# Nanobody variants against a DUF4258 domain-containing protein

Target, a DUF4258 domain-containing protein: MSGVIAAVTVRAAQRAKDLGAEKDLEALRQELEQAPRLGVRLGPPRHDGTEVRKTRIEPRDGVPGLAVAYAHTPSPPPPTVAIVAVTPD

Starting nanobody, numbered sequentially rather than by an antibody scheme: QLQLVESGGGLVQAGGSLRLSCTASGSTGDMGWFRQGPGKEREFVAYIYSDGSTTYYADSVKGRFTISRDNAKNTLYLQMNSLKSEDTAVYYCAAWRVTEDSLIKVWGKGTRVTVSS

This is the structural model for those sequences.
Amino acid sequence: MSGVIAAVTVRAAQRAKDLGAEKDLEALRQELEQAPRLGVRLGPPRHDGTEVRKTRIEPRDGVPGLAVAYAHTPSPPPPTVAIVAVTPD
Amino acid sequence: QLQLVESGGGLVQAGGSLRLSCTASGSTGDMGWFRQGPGKEREFVAYIYSDGSTTYYADSVKGRFTISRDNAKNTLYLQMNSLKSEDTAVYYCAAWRVTEDSLIKVWGKGTRVTVSS
Repeated sequence: MSGVIAAVTVRAAQRAKDLGAEKDLEALRQELEQAPRLGVRLGPPRHDGTEVRKTRIEPRDGVPGLAVAYAHTPSPPPPTVAIVAVTPD
Repeated sequence: QLQLVESGGGLVQAGGSLRLSCTASGSTGDMGWFRQGPGKEREFVAYIYSDGSTTYYADSVKGRFTISRDNAKNTLYLQMNSLKSEDTAVYYCAAWRVTEDSLIKVWGKGTRVTVSS
């Protein structure tokens, strides 16, 4: 879905910085703009339609694999994604 | 606290043009325009990414309206051409802000556009 507003929360951005994964998280943010449902949905949507989803950043060059949680709110337009947590595997 | 102030609204004849501006009190993320017509709910009009790279429009305005931004001036624009009576509304500037744990939307106070036939 094009037209998604995708963002990284301040806490998640700081966590990515601490883990040396800022570039990787920015790449994921851009991917989620194009595919907001790429991660696995964790439970039913909230009654406002917000989906909590989880995906993973693969390990590379001394950076461990990362579990990433995000909130996807598909309506009303524009749809949004907020990356809220980044955790090493 | 972020403040958004719209300007440029007014009365214009159908087929005419109008340019709206929105000045932000500081730097912002993605920004957009919404509108609320008489007796209607507020609806999406257009938005633009923080770096100006990508724009998106509601079908009802596509081809007639152009959103743009000047980040050096913290200003968002909406060029409205080929105006129709259906475009009559209060137009609101919006900015998406990232907080510690969420993404929130900040609204301006609105500027009125009236399109006469």

All structures and effects on binding here are computed with a model, not measured.

## The binder's CDR3 and its surroundings

Q: With the starting nanobody as the reference, what comes of W to M at position 96, V to I at position 98 and T to I at position 99?

A: Predicted affinity decreases sharply. In the reference, these CDR3 residues line the interface: W96 rests against target I5 and P78, V98 meets target T9, and T99 makes a backbone-to-backbone hydrogen bond with target V10. The model cannot place the variant reliably. Losing the broad tryptophan ring may hurt, but the swaps are not separated here.

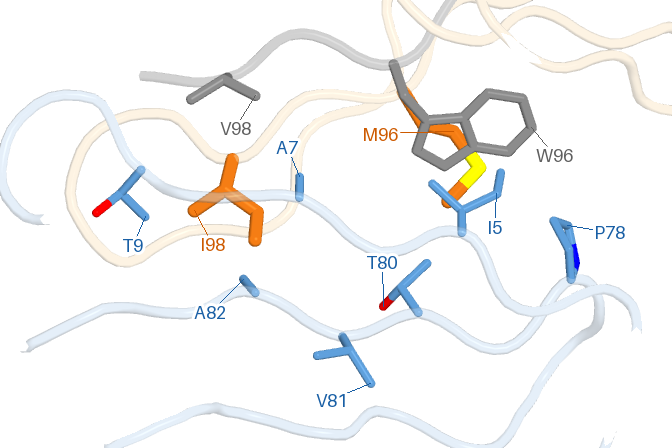
The swaps at 96 and 98, laid onto the reference pose near target I5, A7, T9 and P78, with old side chains gray, new ones orange and target residues blue. The close-ups each come from a single predicted structure, whose polar contacts are dashed; the text counts only contacts that most of the models share.

Q: What about T to N at position 99 with L to Y at position 103?

A: This variant ranks far worse. Binder T99 holds target V10 through its backbone, while binder L103 sits against the target's strand residues A7 and T80. Tyrosine may be too bulky for the leucine's place, though there is no trustworthy pose to confirm it.

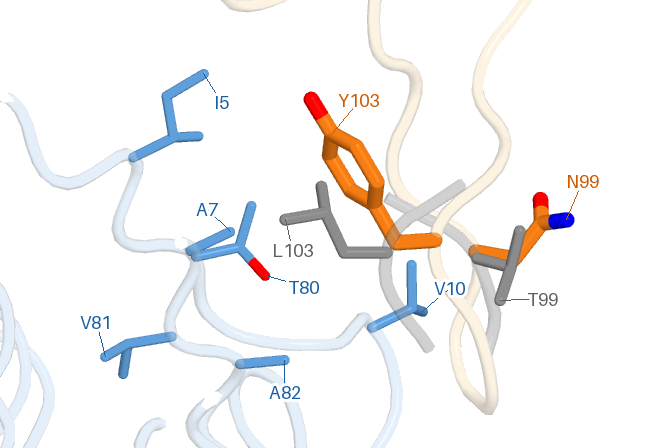
The swaps at 99 and 103, overlaid on the reference pose beside target A7, V10 and T80.

Q: How does V to H at position 98 fare alone?

A: By the model, the nanobody is much less likely to bind. Its compact valine lies against target T9, in the loop between a strand and a helix. With histidine, no dependable complex emerges, suggesting that a larger, more polar ring fits this spot poorly.

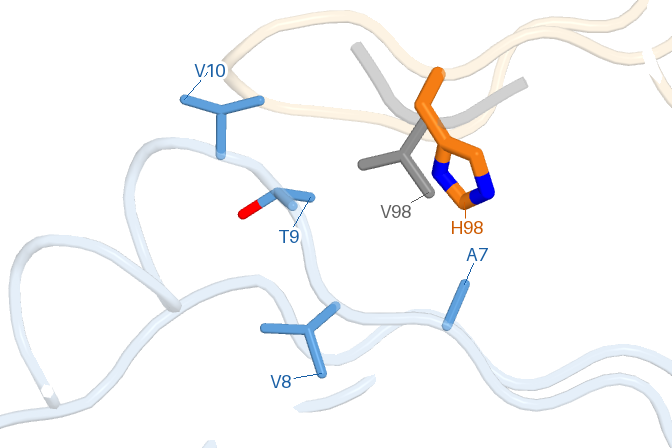
V to H at position 98, with target A7, V8, T9 and V10.

Q: What happens with S to H at position 102 and L to Y at position 103?

A: The ranking falls a long way. Binder S102 only grazes target T9, whereas binder L103 has firm contact with target A7 and T80, and the variant's placement is uncertain. Both variants with Y103 fare badly, which casts suspicion on the tyrosine without isolating it.

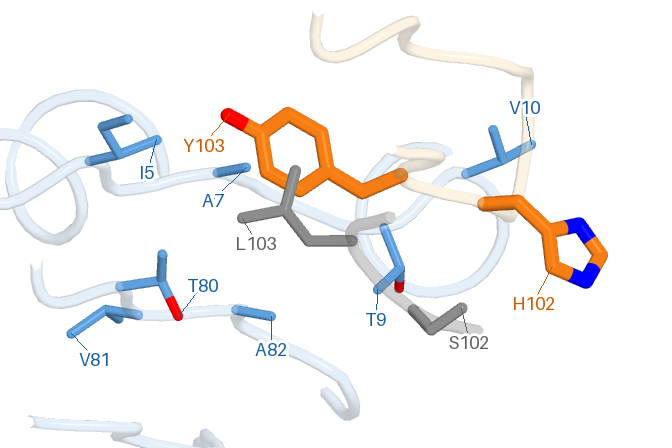
The swaps at 102 and 103 on the reference pose, near target A7, T9 and T80.

Q: What is the effect of S to G at position 53, S to G at position 102 and I to L at position 104?

A: There is a large decrease in predicted affinity. Binder S53, in CDR2, and I104 have no lasting hold on the target, and S102 has very little, so the contacts do not explain it. The model settles on no clear pose, perhaps because glycines loosen the binder's loops.

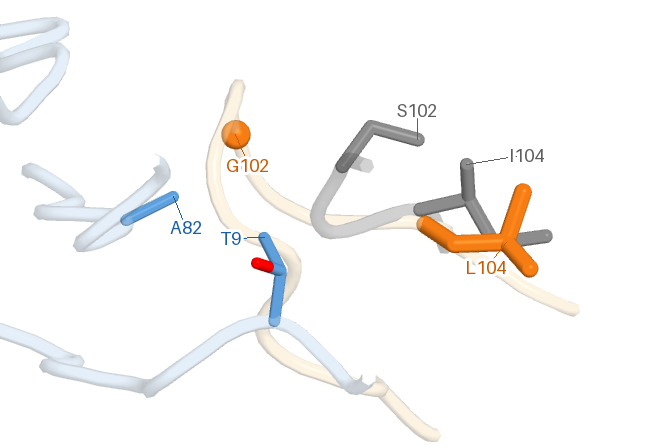
The swaps at 102 and 104, superimposed on the reference pose with target T9 and A82.

Q: Where do Y to D at position 47 and L to I at position 103 leave the design?

A: It ranks far below the reference. Binder Y47, at the edge of CDR2, hydrogen-bonds to the backbone of target G3 and lies against G3, I5 and P78. A short, charged aspartate seems a poor cover for that nonpolar patch. However, the variant has no reliable structure, and isoleucine may also disturb the fit at target A7 and T80.

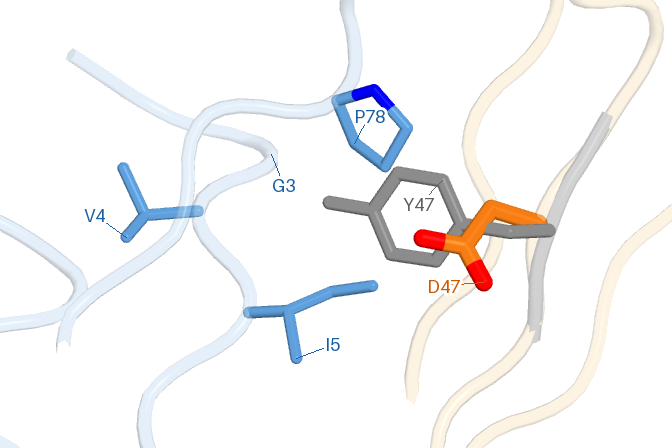
Y to D at position 47, laid onto the reference pose among target G3, V4, I5 and P78.

## Around target T9 and R11

Q: What follows from V to I at position 98 with S to N at position 102?

A: Predicted affinity decreases. Binder I98 reaches target A7 as well as T9, N102 brushes T9 as the serine does, and binder E100 gains a salt bridge with target R11. These added contacts do not account for the decline.

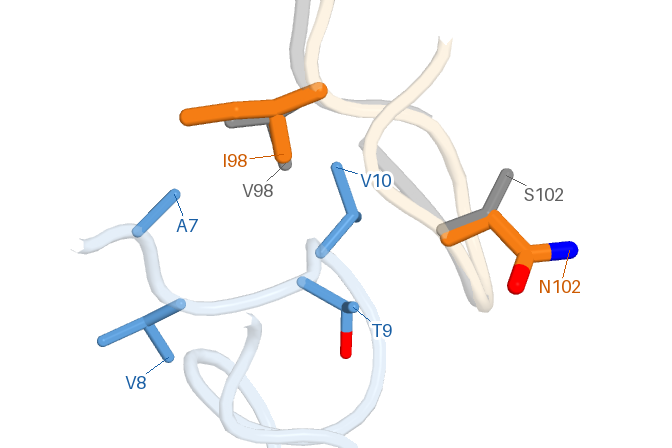
The swaps at 98 and 102, beside target A7, V8, T9 and V10.

Q: And S to N at position 102 by itself?

A: It ranks about the same, and the reference stays. Binder N102 still only skims target T9, binder F44 picks up target P78, and the salt bridge from binder E100 to target R11 appears again. By comparison, I98 is the likely cost in the previous variant, where even a slightly larger side chain may strain the fit.

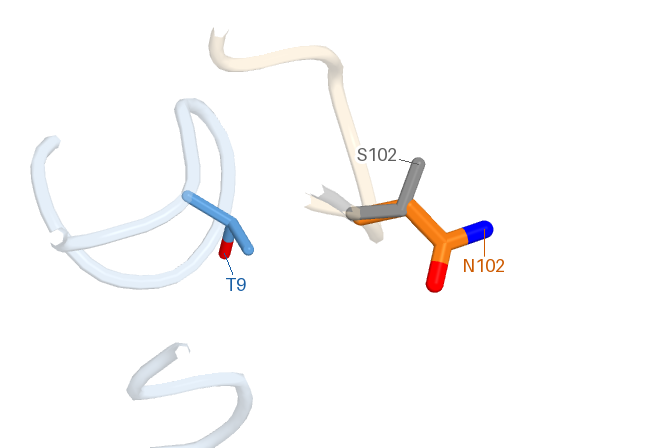
S to N at position 102, next to target T9.

Q: How does the model judge S to Y at position 50 with D to E at position 101?

A: It finds this variant less likely to bind. Binder position 50 makes no regular contact either way. D101 hardly reaches target T9, R11 and V84, while the longer E101 leans on R11 and forms a salt bridge with it. Binder F44 also gains target P78. These favorable-looking contacts leave the loss unexplained.

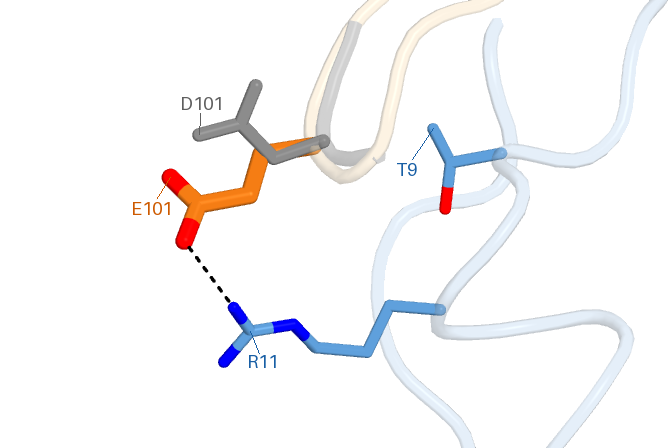
D to E at position 101, with target T9 and R11.

Q: What does V to W at position 98 do?

A: Predicted affinity drops steeply. The valine's contact with target T9 gives way to a complex the model cannot resolve. Together with histidine and isoleucine, tryptophan suggests that this position has little spare room.

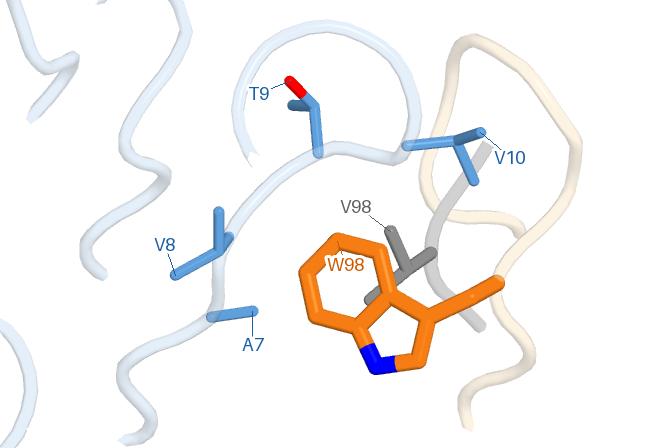
V to W at position 98, overlaid on the reference pose by target A7, V8, T9 and V10.

Q: What comes of Y to G at position 47, S to R at position 102 and L to Q at position 103?

A: The variant ranks much worse. Glycine removes the ring that covers target G3, I5 and P78, glutamine puts a polar group where leucine meets target A7 and T80, and arginine adds bulk and charge near target T9. No convincing pose remains. Lost nonpolar packing is a plausible cause, though no single swap can be blamed.

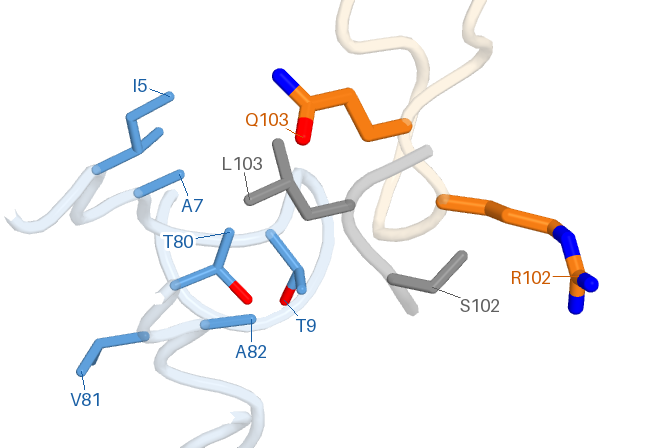
The swaps at 102 and 103 on the reference pose, with target A7, T9 and T80.

Q: What happens with E to R at position 100?

A: Predicted affinity is essentially unchanged, and the swap is not kept. Binder R100 retains the glutamate's backbone hydrogen bonds with target T9 and R11. Its packing shifts from target V10 to R11, bringing like charges close, and binder F44 gains target P78. Tolerance of a charge reversal suggests that the backbone matters more here than the side chain.

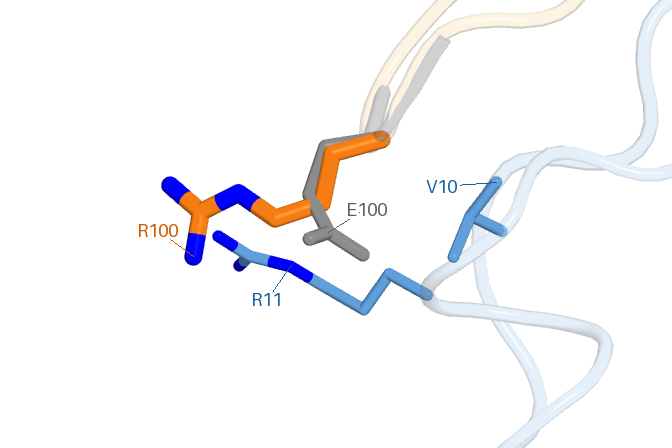
E to R at position 100, beside target V10 and R11.

## CDR1, CDR2 and the target's N-terminal stretch

Q: How do G to Y at position 29, T to R at position 54 and S to A at position 102 fare together?

A: The variant ranks better and becomes the reference, with all three swaps carried forward. In CDR1, where glycine offers no stable contact, Y29 lies along target I5, A6 and A7 and hydrogen-bonds to the A6 backbone. Binder R54 newly brushes target E33 and Q34, A102 remains marginal at target T9, and binder F44 gains target S2. A ring covering the strand is the likeliest contributor, although it is not tested alone.

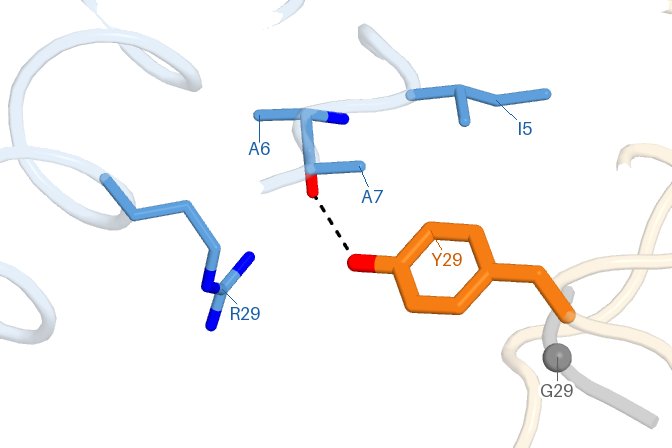
G to Y at position 29, with target I5, A6, A7 and R29.

Q: What about Y to W at position 56?

A: Binding becomes less likely, by the model. Just beyond CDR2, either ring rests on target S2 and G3, but with tryptophan, binder F44 loses its contact with S2. The larger ring may crowd this end of the target chain.

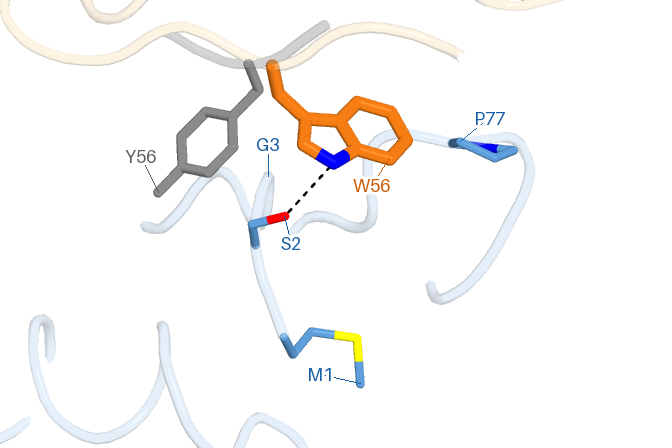
Y to W at position 56, near target M1, S2, G3 and P77.

Q: What is the effect of D to G at position 30?

A: Predicted affinity increases, and G30 joins the reference. The aspartate's contact with target I5 disappears, yet binder Y47 and Y49 gain hydrogen bonds to the backbones of target I5 and V4, respectively, and binder F44 trades target S2 for P77. Removing a charge beside the hydrophobic I5 may let neighboring residues settle closer.

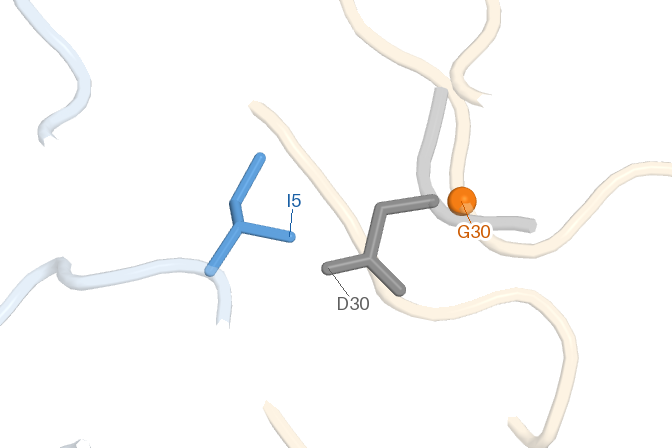
D to G at position 30, next to target I5.

Q: What follows from Y to I at position 29, Y to I at position 56 and T to L at position 99?

A: This combination ranks worse. Binder I29 touches only target A7, giving up I5, A6 and the hydrogen bond, while I56 keeps target G3 but not S2. Binder Y47 loses its packing on G3 and its bonds to the target backbone at G3 and V4. L99 preserves the backbone bond with target V10, and binder E100 and D101 gain contact with target R11. The thinner grip on the target's N-terminal stretch probably outweighs those gains.

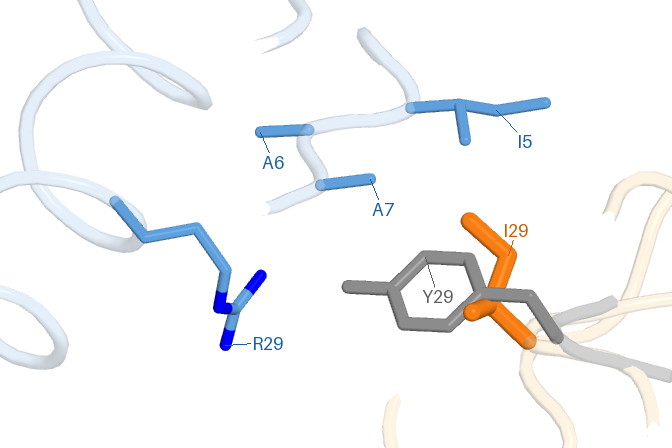
Y to I at position 29, with target I5, A6, A7 and R29.

Q: Where do Y to L at position 49 and Y to S at position 56 leave the design?

A: The model rates it more likely to bind, and both swaps enter the reference. Binder Y49 touches target I5 and E33 and hydrogen-bonds to E33 and the backbones of V4 and A6, whereas L49 keeps only the I5 contact. S56 withdraws from target S2 and scarcely reaches G3, and binder Y47 loses its bonds to the target backbone at V4 and I5. Lost contacts do not explain the gain. Leucine may suit the nonpolar I5, or serine may relieve crowding.

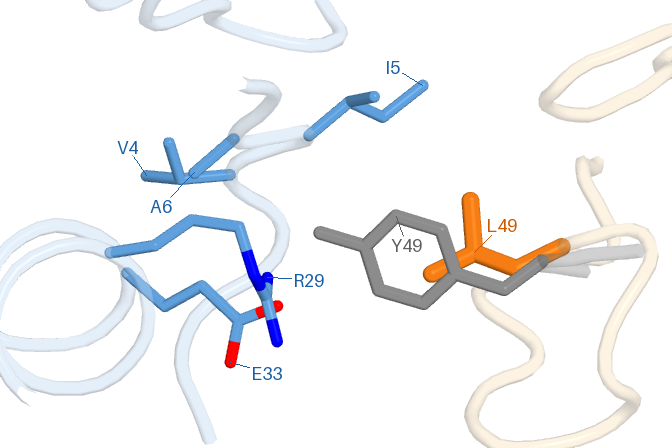
Y to L at position 49, among target V4, I5, A6, R29 and E33.

Q: What does R to T at position 54 do?

A: The ranking hardly moves, so the reference keeps R54. That arginine now forms a salt bridge with target E33 and a hydrogen bond to the backbone of target S2, and threonine makes neither. New contacts may compensate: binder F44 meets S2, while binder S56 and D59 bond to the backbones of target G3 and M1, respectively.

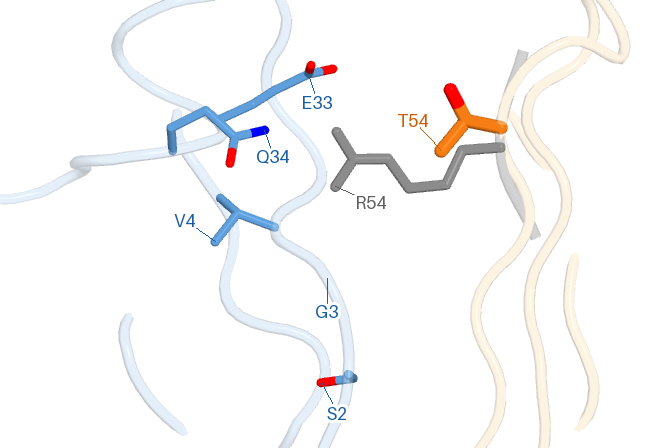
R to T at position 54, with target S2, G3, V4, E33 and Q34.

## The whole interface

The best design carries Y29, G30, L49, R54, S56 and A102. It ranks far better than the starting nanobody, and its interface is predicted with confidence.

Its sequence: QLQLVESGGGLVQAGGSLRLSCTASGSTYGMGWFRQGPGKEREFVAYILSDGSRTSYADSVKGRFTISRDNAKNTLYLQMNSLKSEDTAVYYCAAWRVTEDALIKVWGKGTRVTVSS

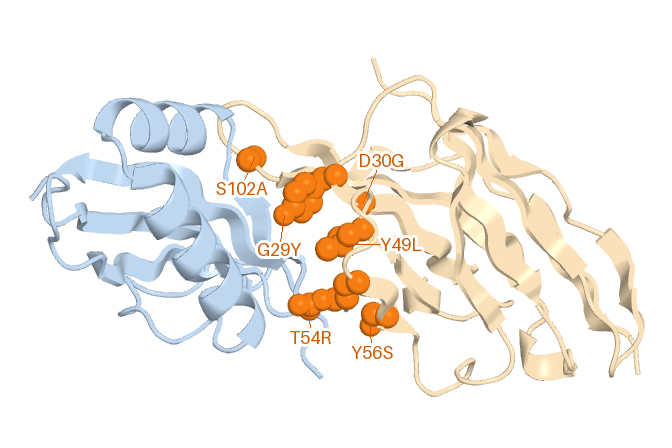
The final complex, with the target pale blue, the binder pale orange and side chains that differ from the start as orange spheres.

The predictions favor a binder that covers the target's I5 to A7 strand and nearby P78 and T80 with aromatic and aliphatic side chains. Binder Y29 and Y47 combine ring packing with hydrogen bonds to the target backbone. Binder W96 spans target I5 and P78, L49 meets I5, and L103 fits against A7 and T80. From the binder's framework, F34 and F44 add contact with target P78, and F44 also with P77.

Toward target T9, V10 and R11, the model prefers a compact valine at binder position 98, followed by backbone hydrogen bonds from positions 99 and 100. Charge appears secondary. Binder D101 pairs with target R11 and binder R54 with target E33, yet removing the charge at 54 or reversing it at 100 changes little.

The predictions argue against larger side chains at binder position 98, tryptophan at 56, and aspartate rather than glycine at 30. They also discourage replacing Y29, Y47, W96 or L103, although that evidence comes only from combined swaps.